Engineer: Which surface of the target does the binder cover?

Analyst: A mostly helical patch, with some adjoining loop, on a metal-dependent HD superfamily phosphohydrolase from Dysgonomonas. All structures and binding effects here are computed, not measured.

Engineer: The target sequence is MLKQLFTELVSNYSADNKLSVRLWNEIEINYRDAGRYYHDLNHIRKMYDELSQVKDQTEDWDAMLFALFYHDIIYHTKRMDNESESALLAAKRLNEIQHFQKDRINRCSVHILATKGHHKSLDNDTNLFIDADLSILGSESDVYKQYIKDIRREYFIYSDKEYAYGRKKALSNFLNMKQIFKTPHFLSRYEDQARKNIQEELDLLAV

The starting binder, a nanobody, is EVQLVESGGGVVQPGGSLRLSCVASRITVEDDLMAWYRQTPGNQRDWLATILFDGFTIYADSVKGRFTVSRDNAKNTVYLQMNSLRPEDTALYYCRDELNDYWGQGTLVTVSS

Modelled complex:
Amino acid sequence: MLKQLFTELVSNYSADNKLSVRLWNEIEINYRDAGRYYHDLNHIRKMYDELSQVKDQTEDWDAMLFALFYHDIIYHTKRMDNESESALLAAKRLNEIQHFQKDRINRCSVHILATKGHHKSLDNDTNLFIDADLSILGSESDVYKQYIKDIRREYFIYSDKEYAYGRKKALSNFLNMKQIFKTPHFLSRYEDQARKNIQEELDLLAV
Amino acid sequence: EVQLVESGGGVVQPGGSLRLSCVASRITVEDDLMAWYRQTPGNQRDWLATILFDGFTIYADSVKGRFTVSRDNAKNTVYLQMNSLRPEDTALYYCRDELNDYWGQGTLVTVSS
């Protein structure tokens, strides 16, 4: 399960069992925070499943896994800097892991930062990471509809009008991309369905 | 104990530039996470930028594109280059050592016409 996956990952770089438990407890508390209906541990598990399908295409799988666990660890719906704060926290915590090299820590932060705009990177691992993060957009219609409900619930503090304005802007940005998904696996699997899902949601939000 | 000494604050007109310095002792800035924060009266300190290991940098959205953090390892010094300054950038600016959670005393920047 996710706890075991994370603690085993840390154990590759540190013999300190107290460290791995403490880092996991911080991760778990944040992703179980009240008000997280989509950006919770289920999101981490599903993204892990997506990334696992392309593991053989990654240069640094362990850095991808660390980035996975930390990428939404800071998530406040009124903030504009969640990804930057998550990347900073990741760097601070990964520095505590004795044998995890600093250049790999930096790569984790790059992956996390890329989830703000999901723009194509020169780093293929980053492109795989942001594609996995966006895979929900290309899900089957019923799954996408549940995701819409979960996101709306997370943004409960905003009126329907305020939410619709922000949501329309975000969805339009994806449609304006030449490719929503940057890598062949995710492009072939999710691009067409994602564009259909997004357009259908935009049509509903226009009223 | 870690000591951080900021300097370079002052008064500047809107659109102007300033360069802040933070000289560190008892740590090596290259091996640390060095950050800049600012504080306006009555508010919490706001994170602005952090320079990571090997010089990778992270910025708050509010300053991205206008501010640049850098360091000089030989001088054990971190810099904040602030361009296109606006009146809302008026604040007390702090250097922080994120790993040891230590703060400097701050340097005042005032942007006014």

With each chain numbered sequentially, not by an antibody scheme, how do they meet?

Analyst: In CDR2, F53 rests against target N95, K102 and I105, while F56 and I58 reach target L113. CDR1's D31 forms a salt bridge with target K102, and CDR3's E98 with target K92.

Engineer: What does a mutant with D54L and F56L, both in CDR2, do?

Analyst: Predicted affinity is higher, so it becomes the running best. D54 only grazes target D103 and N106, whereas L54 settles against D103. L56 keeps the phenylalanine's contacts with target N106 and V110 but loses L113. Removing a negative charge beside D103 may help, though the swaps aren't separated.

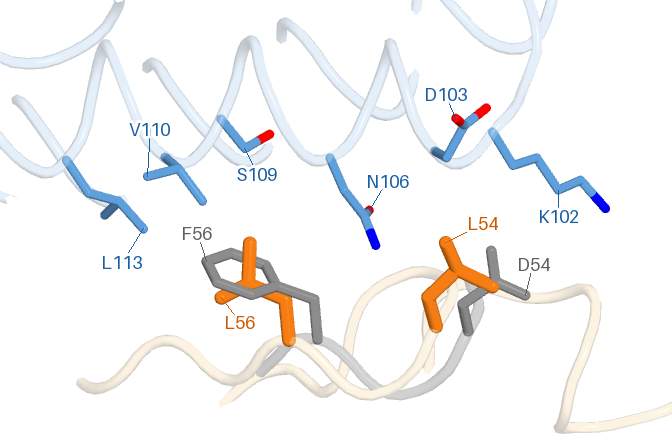
D54L and F56L near target D103, N106, V110 and L113, with old side chains gray, new ones orange and target residues blue. Each close-up shows one of several predicted models, with close polar atoms joined by dashes; the text goes by what most predictions agree on, which may be fewer bonds.

Engineer: From there, what about D31Y, F53S and L54T?

Analyst: Predicted binding is far weaker, and no reliable complex emerges. In the running best, D31 hardly reaches target K102, but F53 lies against K102, N95 and I105, and L54 against D103. Shrinking both CDR2 side chains plausibly removes needed nonpolar surface.

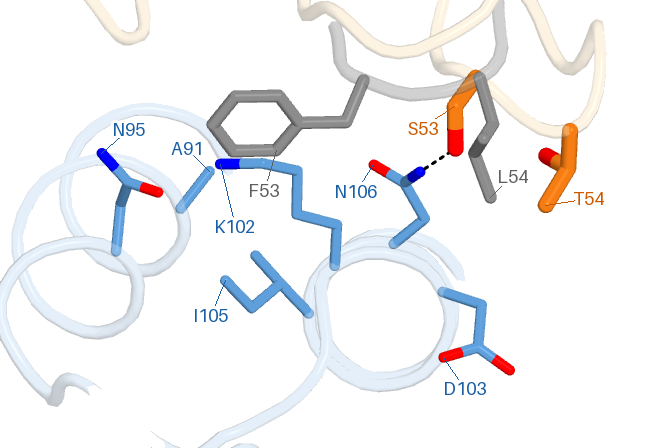
F53S and L54T beside target N95, K102, D103 and I105.

Engineer: And L52Q with F53L, neighbors in CDR2?

Analyst: Predicted affinity is much lower, with the binder's position uncertain. L52 lightly brushes target L88, A91, N106 and S109. Glutamine may be too polar there, or leucine may fail to replace the broad ring at 53.

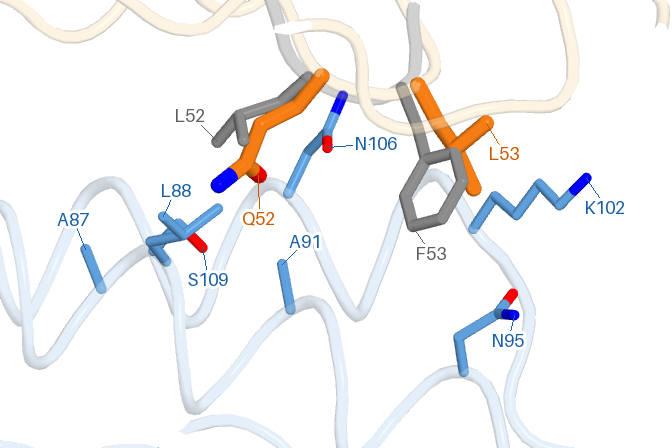
L52Q and F53L, overlaid on the earlier design's pose, near target A91, N95, K102 and N106.

Engineer: Suppose the swaps are F53T and Y59A.

Analyst: They give far weaker predicted binding and no dependable arrangement. CDR2's Y59 only skims target S84, so losing the extensive contacts of F53 is the likelier cause, although Y59 might also support the nanobody's fold.

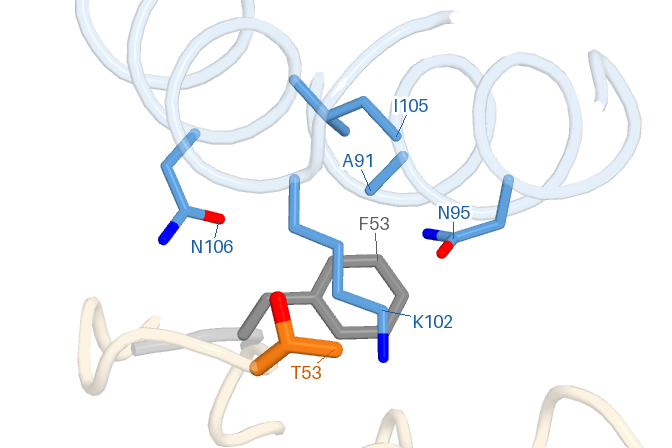
F53T among target A91, N95, K102, I105 and N106.

Engineer: How does L33Y with T50E fare?

Analyst: Its predicted affinity is much lower, and the complex is unresolved. CDR1's L33 sits against target A91 and K92, and CDR2's T50 against target L88. Tyrosine may crowd the first site, while glutamate would put a charge against a leucine.

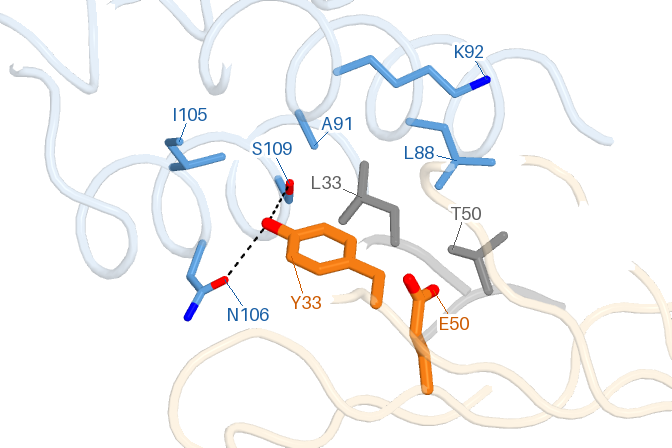
L33Y and T50E facing target L88, A91 and K92.

Engineer: What happens with D31Q and L52H?

Analyst: Predicted binding is far weaker, without a trustworthy placement. Both original residues touch the target only lightly, so the contacts don't explain this. Perhaps L52 occupies a space that a rigid, polar ring fits poorly.

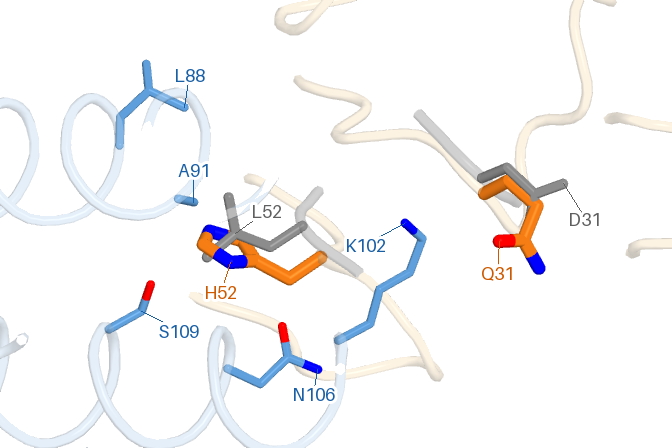
D31Q and L52H near target L88, A91, K102 and N106.

Engineer: Take L33E, L54R and Y59N together.

Analyst: Much lower predicted affinity results, and the binder finds no clear position. E33 and R54 might seem to complement target K92 and D103, but the leucines they replace make nonpolar contacts, which charged groups may not recover. Y59N could contribute too.

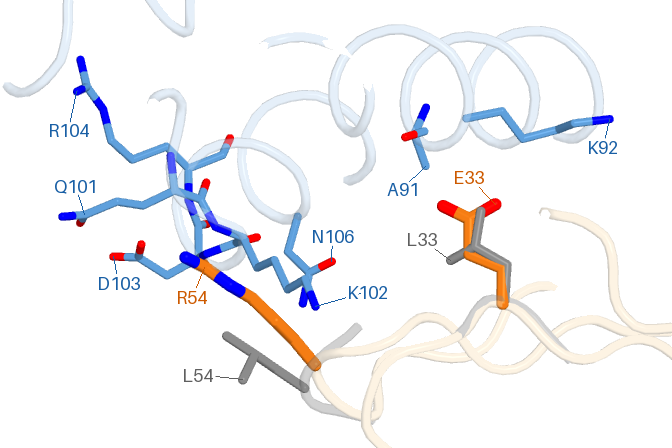
L33E and L54R, overlaid on the earlier design's pose, near target A91, K92 and D103.

Engineer: What of T50S and L52R?

Analyst: This mutant's predicted binding is far weaker, and its docking is unreliable. Serine lacks the methyl that threonine can offer target L88, and arginine brings length and charge near target L88 and A91. Either could be responsible.

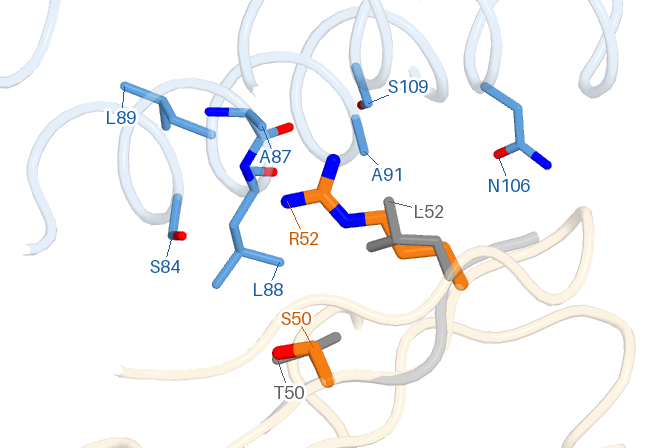
T50S and L52R, overlaid on the earlier design's pose, near target L88, A91 and S109.

Engineer: How about L54F, L56F and I58L, all in CDR2?

Analyst: Predicted affinity is lower. F54 touches target K102 as well as D103, and F56 matches the leucine's contacts. L58 holds target L113 but lets go of L88, which framework W47 picks up, while binder L33 loses target K92. The extra bulk may shift the fit.

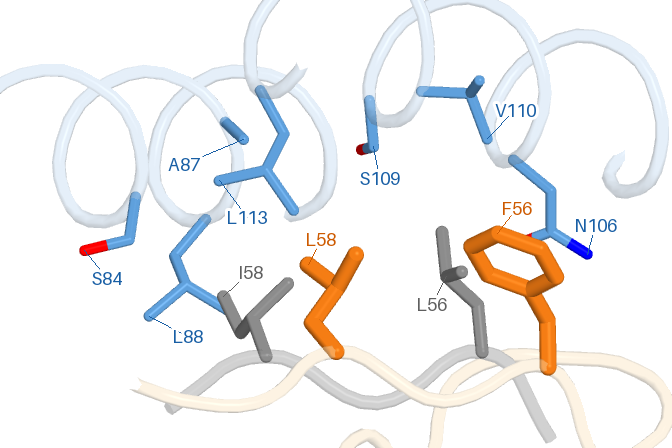
L56F and I58L against target L88, N106, V110 and L113.

Engineer: What do T50V and E98Y do?

Analyst: Predicted binding is far stronger, and this mutant is the new running best. V50 touches target L88 just as threonine does. Y98 gives up the salt bridge to target K92, but lies along L88, L89 and K92 and hydrogen bonds to the backbone of E85 and L89. In the framework, Y37 gains a hydrogen bond to target E85, Q44 reaches R79 and W47 reaches L113, although some other contacts lapse, including binder D61's salt bridge to target K116. The tyrosine looks the likelier driver, since its ring covers nonpolar surface while its hydroxyl can bond.

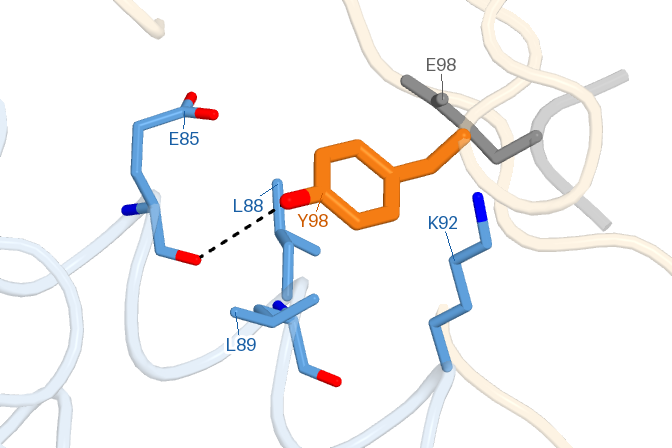
E98Y beside target E85, L88, L89 and K92.

Engineer: Building on that, what about F53Y and L54K?

Analyst: Predicted affinity is essentially unchanged, so the running best stays. Y53 keeps the phenylalanine's contacts and adds a hydrogen bond to target A91's backbone. K54 makes no lasting contact, whereas L54 touches target K102 and D103, and Y98 loses its bond to target E85. Gains and losses may cancel.

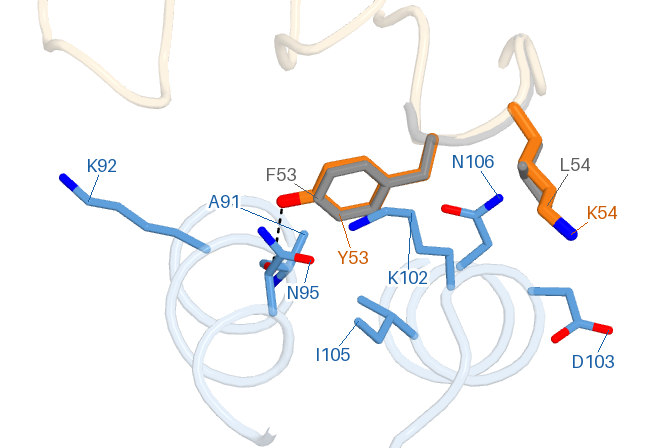
F53Y and L54K near target A91, N95, K102 and D103.

Engineer: And L33F, L52D and I58T?

Analyst: Predicted binding is much weaker, with no credible complex. The original residues touch target A91, N106 and L113, respectively. The swaps enlarge the first, charge the second and make the third smaller and more polar, so blame can't be assigned.

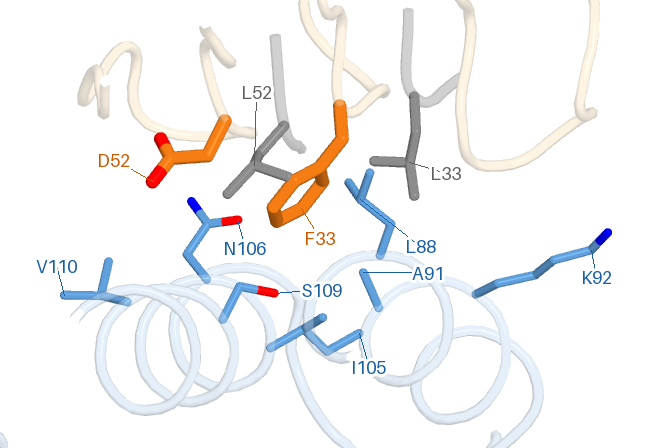
L33F and L52D near target L88, A91, K92 and N106.

Engineer: Where does L33Q with Y98H land?

Analyst: At far lower predicted affinity. Q33 touches target L88 instead of A91. H98 contacts L88 and bonds to its backbone, but loses tyrosine's contacts with target E85, L89 and K92. Binder F53 also leaves A91, and L99 loses its backbone bond to K92. Histidine may be too short to span this helical face.

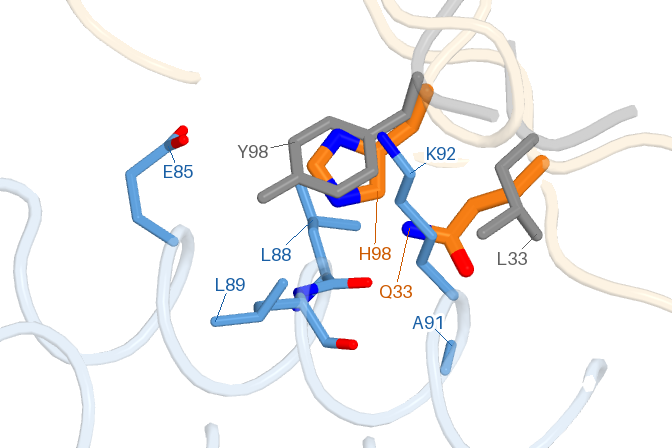
L33Q and Y98H along target E85, L88, L89, A91 and K92.

Engineer: What comes of V50T and F53S?

Analyst: Much weaker predicted binding. T50 still meets target L88, but S53 retains only target K102, losing A91, N95, I105 and the backbone hydrogen bond to N106. That points to the missing ring.

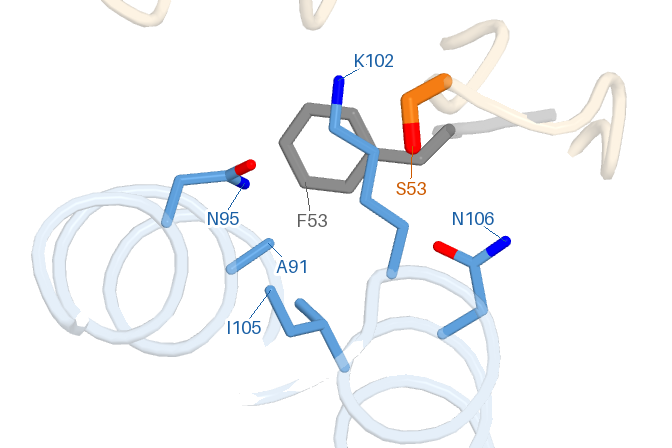
F53S amid target A91, N95, K102, I105 and N106.

Engineer: Consider I58L with Y98E.

Analyst: Predicted affinity is far lower. L58 keeps target L113 and adds A87. E98 restores the salt bridge to target K92 but loses L89 and the backbone hydrogen bonds, and the framework's gains at Y37, Q44 and W47 vanish. Salt bridges from binder D31 and D61 return, yet these pairings apparently don't compensate.

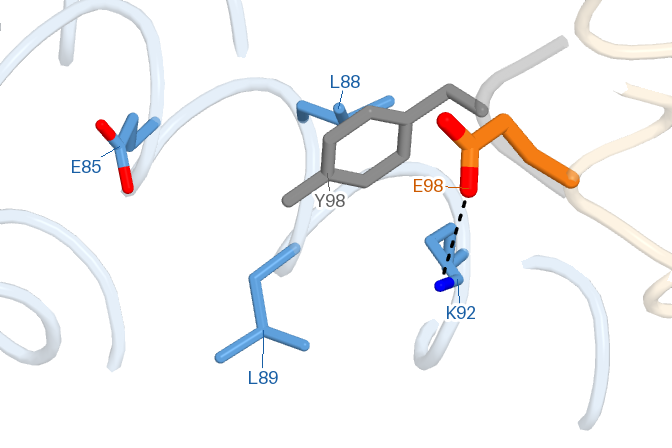
Y98E next to target E85, L88, L89 and K92.

Engineer: What about V50T, F53Y and L99V?

Analyst: Predicted binding is stronger, making this the running best. T50 keeps target L88, and Y53 again bonds to target A91's backbone, now with L54 in place. CDR3's V99 keeps its backbone bond to target K92 but loses the leucine's packing there. Binder L33 gains target K92 and L52 gains S109, while Q44 loses R79. The added hydroxyl plausibly helps, though it isn't isolated.

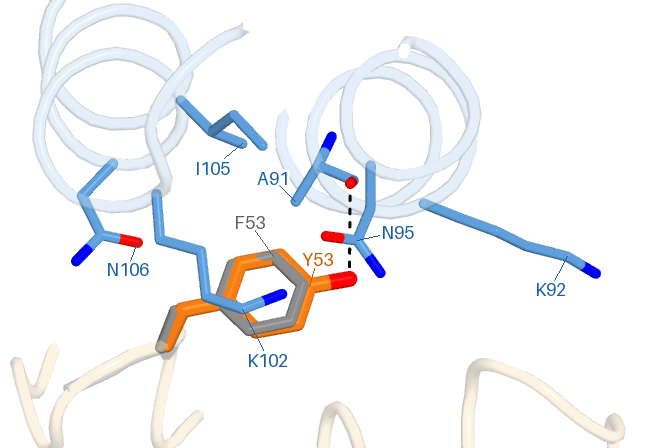
F53Y among target A91, N95, K102, I105 and N106.

Engineer: From that design, what do Y53F and I58F do?

Analyst: They leave predicted affinity much lower. F53 loses both the bond and the packing at target A91. F58 still touches target L113, but binder W47 loses that residue, L52 loses S109, and Y98 loses its bond to L89. Since earlier running bests tolerate F53, the bulky F58 may be disturbing the fit.

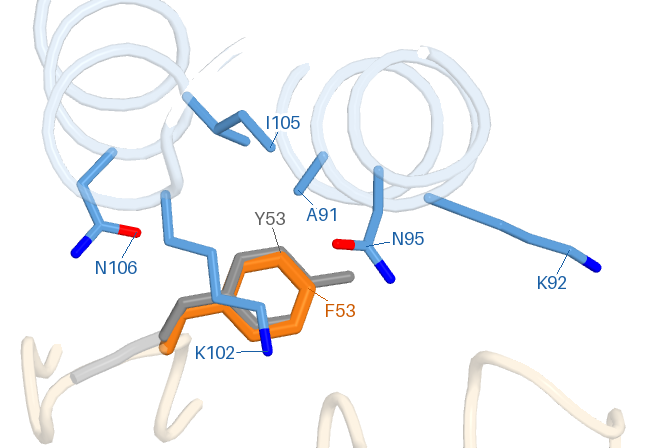
Y53F near target A91, N95, K102, I105 and N106.

Engineer: Which design is best overall?

Analyst: The one from V50T, F53Y and L99V, with far stronger predicted binding than the start and a confidently modelled interface. Its net swaps are F53Y, D54L, F56L, E98Y and L99V.

Its sequence is EVQLVESGGGVVQPGGSLRLSCVASRITVEDDLMAWYRQTPGNQRDWLATILYLGLTIYADSVKGRFTVSRDNAKNTVYLQMNSLRPEDTALYYCRDYVNDYWGQGTLVTVSS

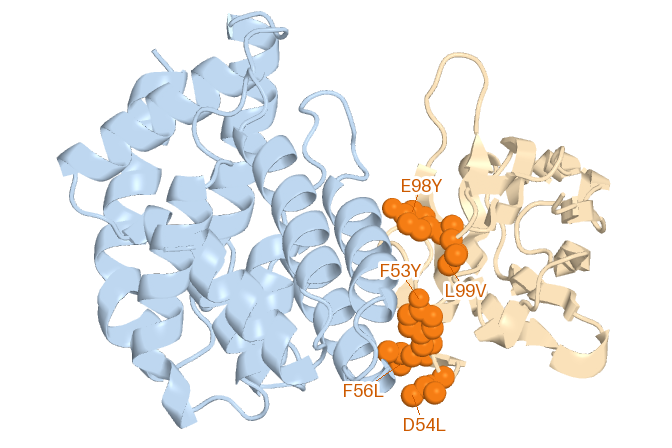
The whole final complex, with the target pale blue, the binder pale orange and side chains that differ from the start as orange spheres.

Engineer: So what does this target want from a binder?

Analyst: The predictions favor two tyrosines that combine packing with hydrogen bonds to the target's backbone. Binder Y98 spans target E85, L88, L89 and K92. Binder Y53 covers target A91, N95, K102 and I105, where phenylalanine also serves.

Around them, the favored binder has leucines at 33, 52, 54 and 56, isoleucine at 58 against target L113, and threonine or valine at 50 against target L88. Binder Y37 and R96 pair with target E85, and V99's backbone bonds to target K92.

The predictions disfavor a nonaromatic residue at binder position 53, glutamate or histidine at 98, polar or charged residues at 33 and 52, and replacing I58. Those swaps all come in combinations, so each warning is an inference. Overall, close fit and backbone hydrogen bonds appear to matter more here than matching surface charges.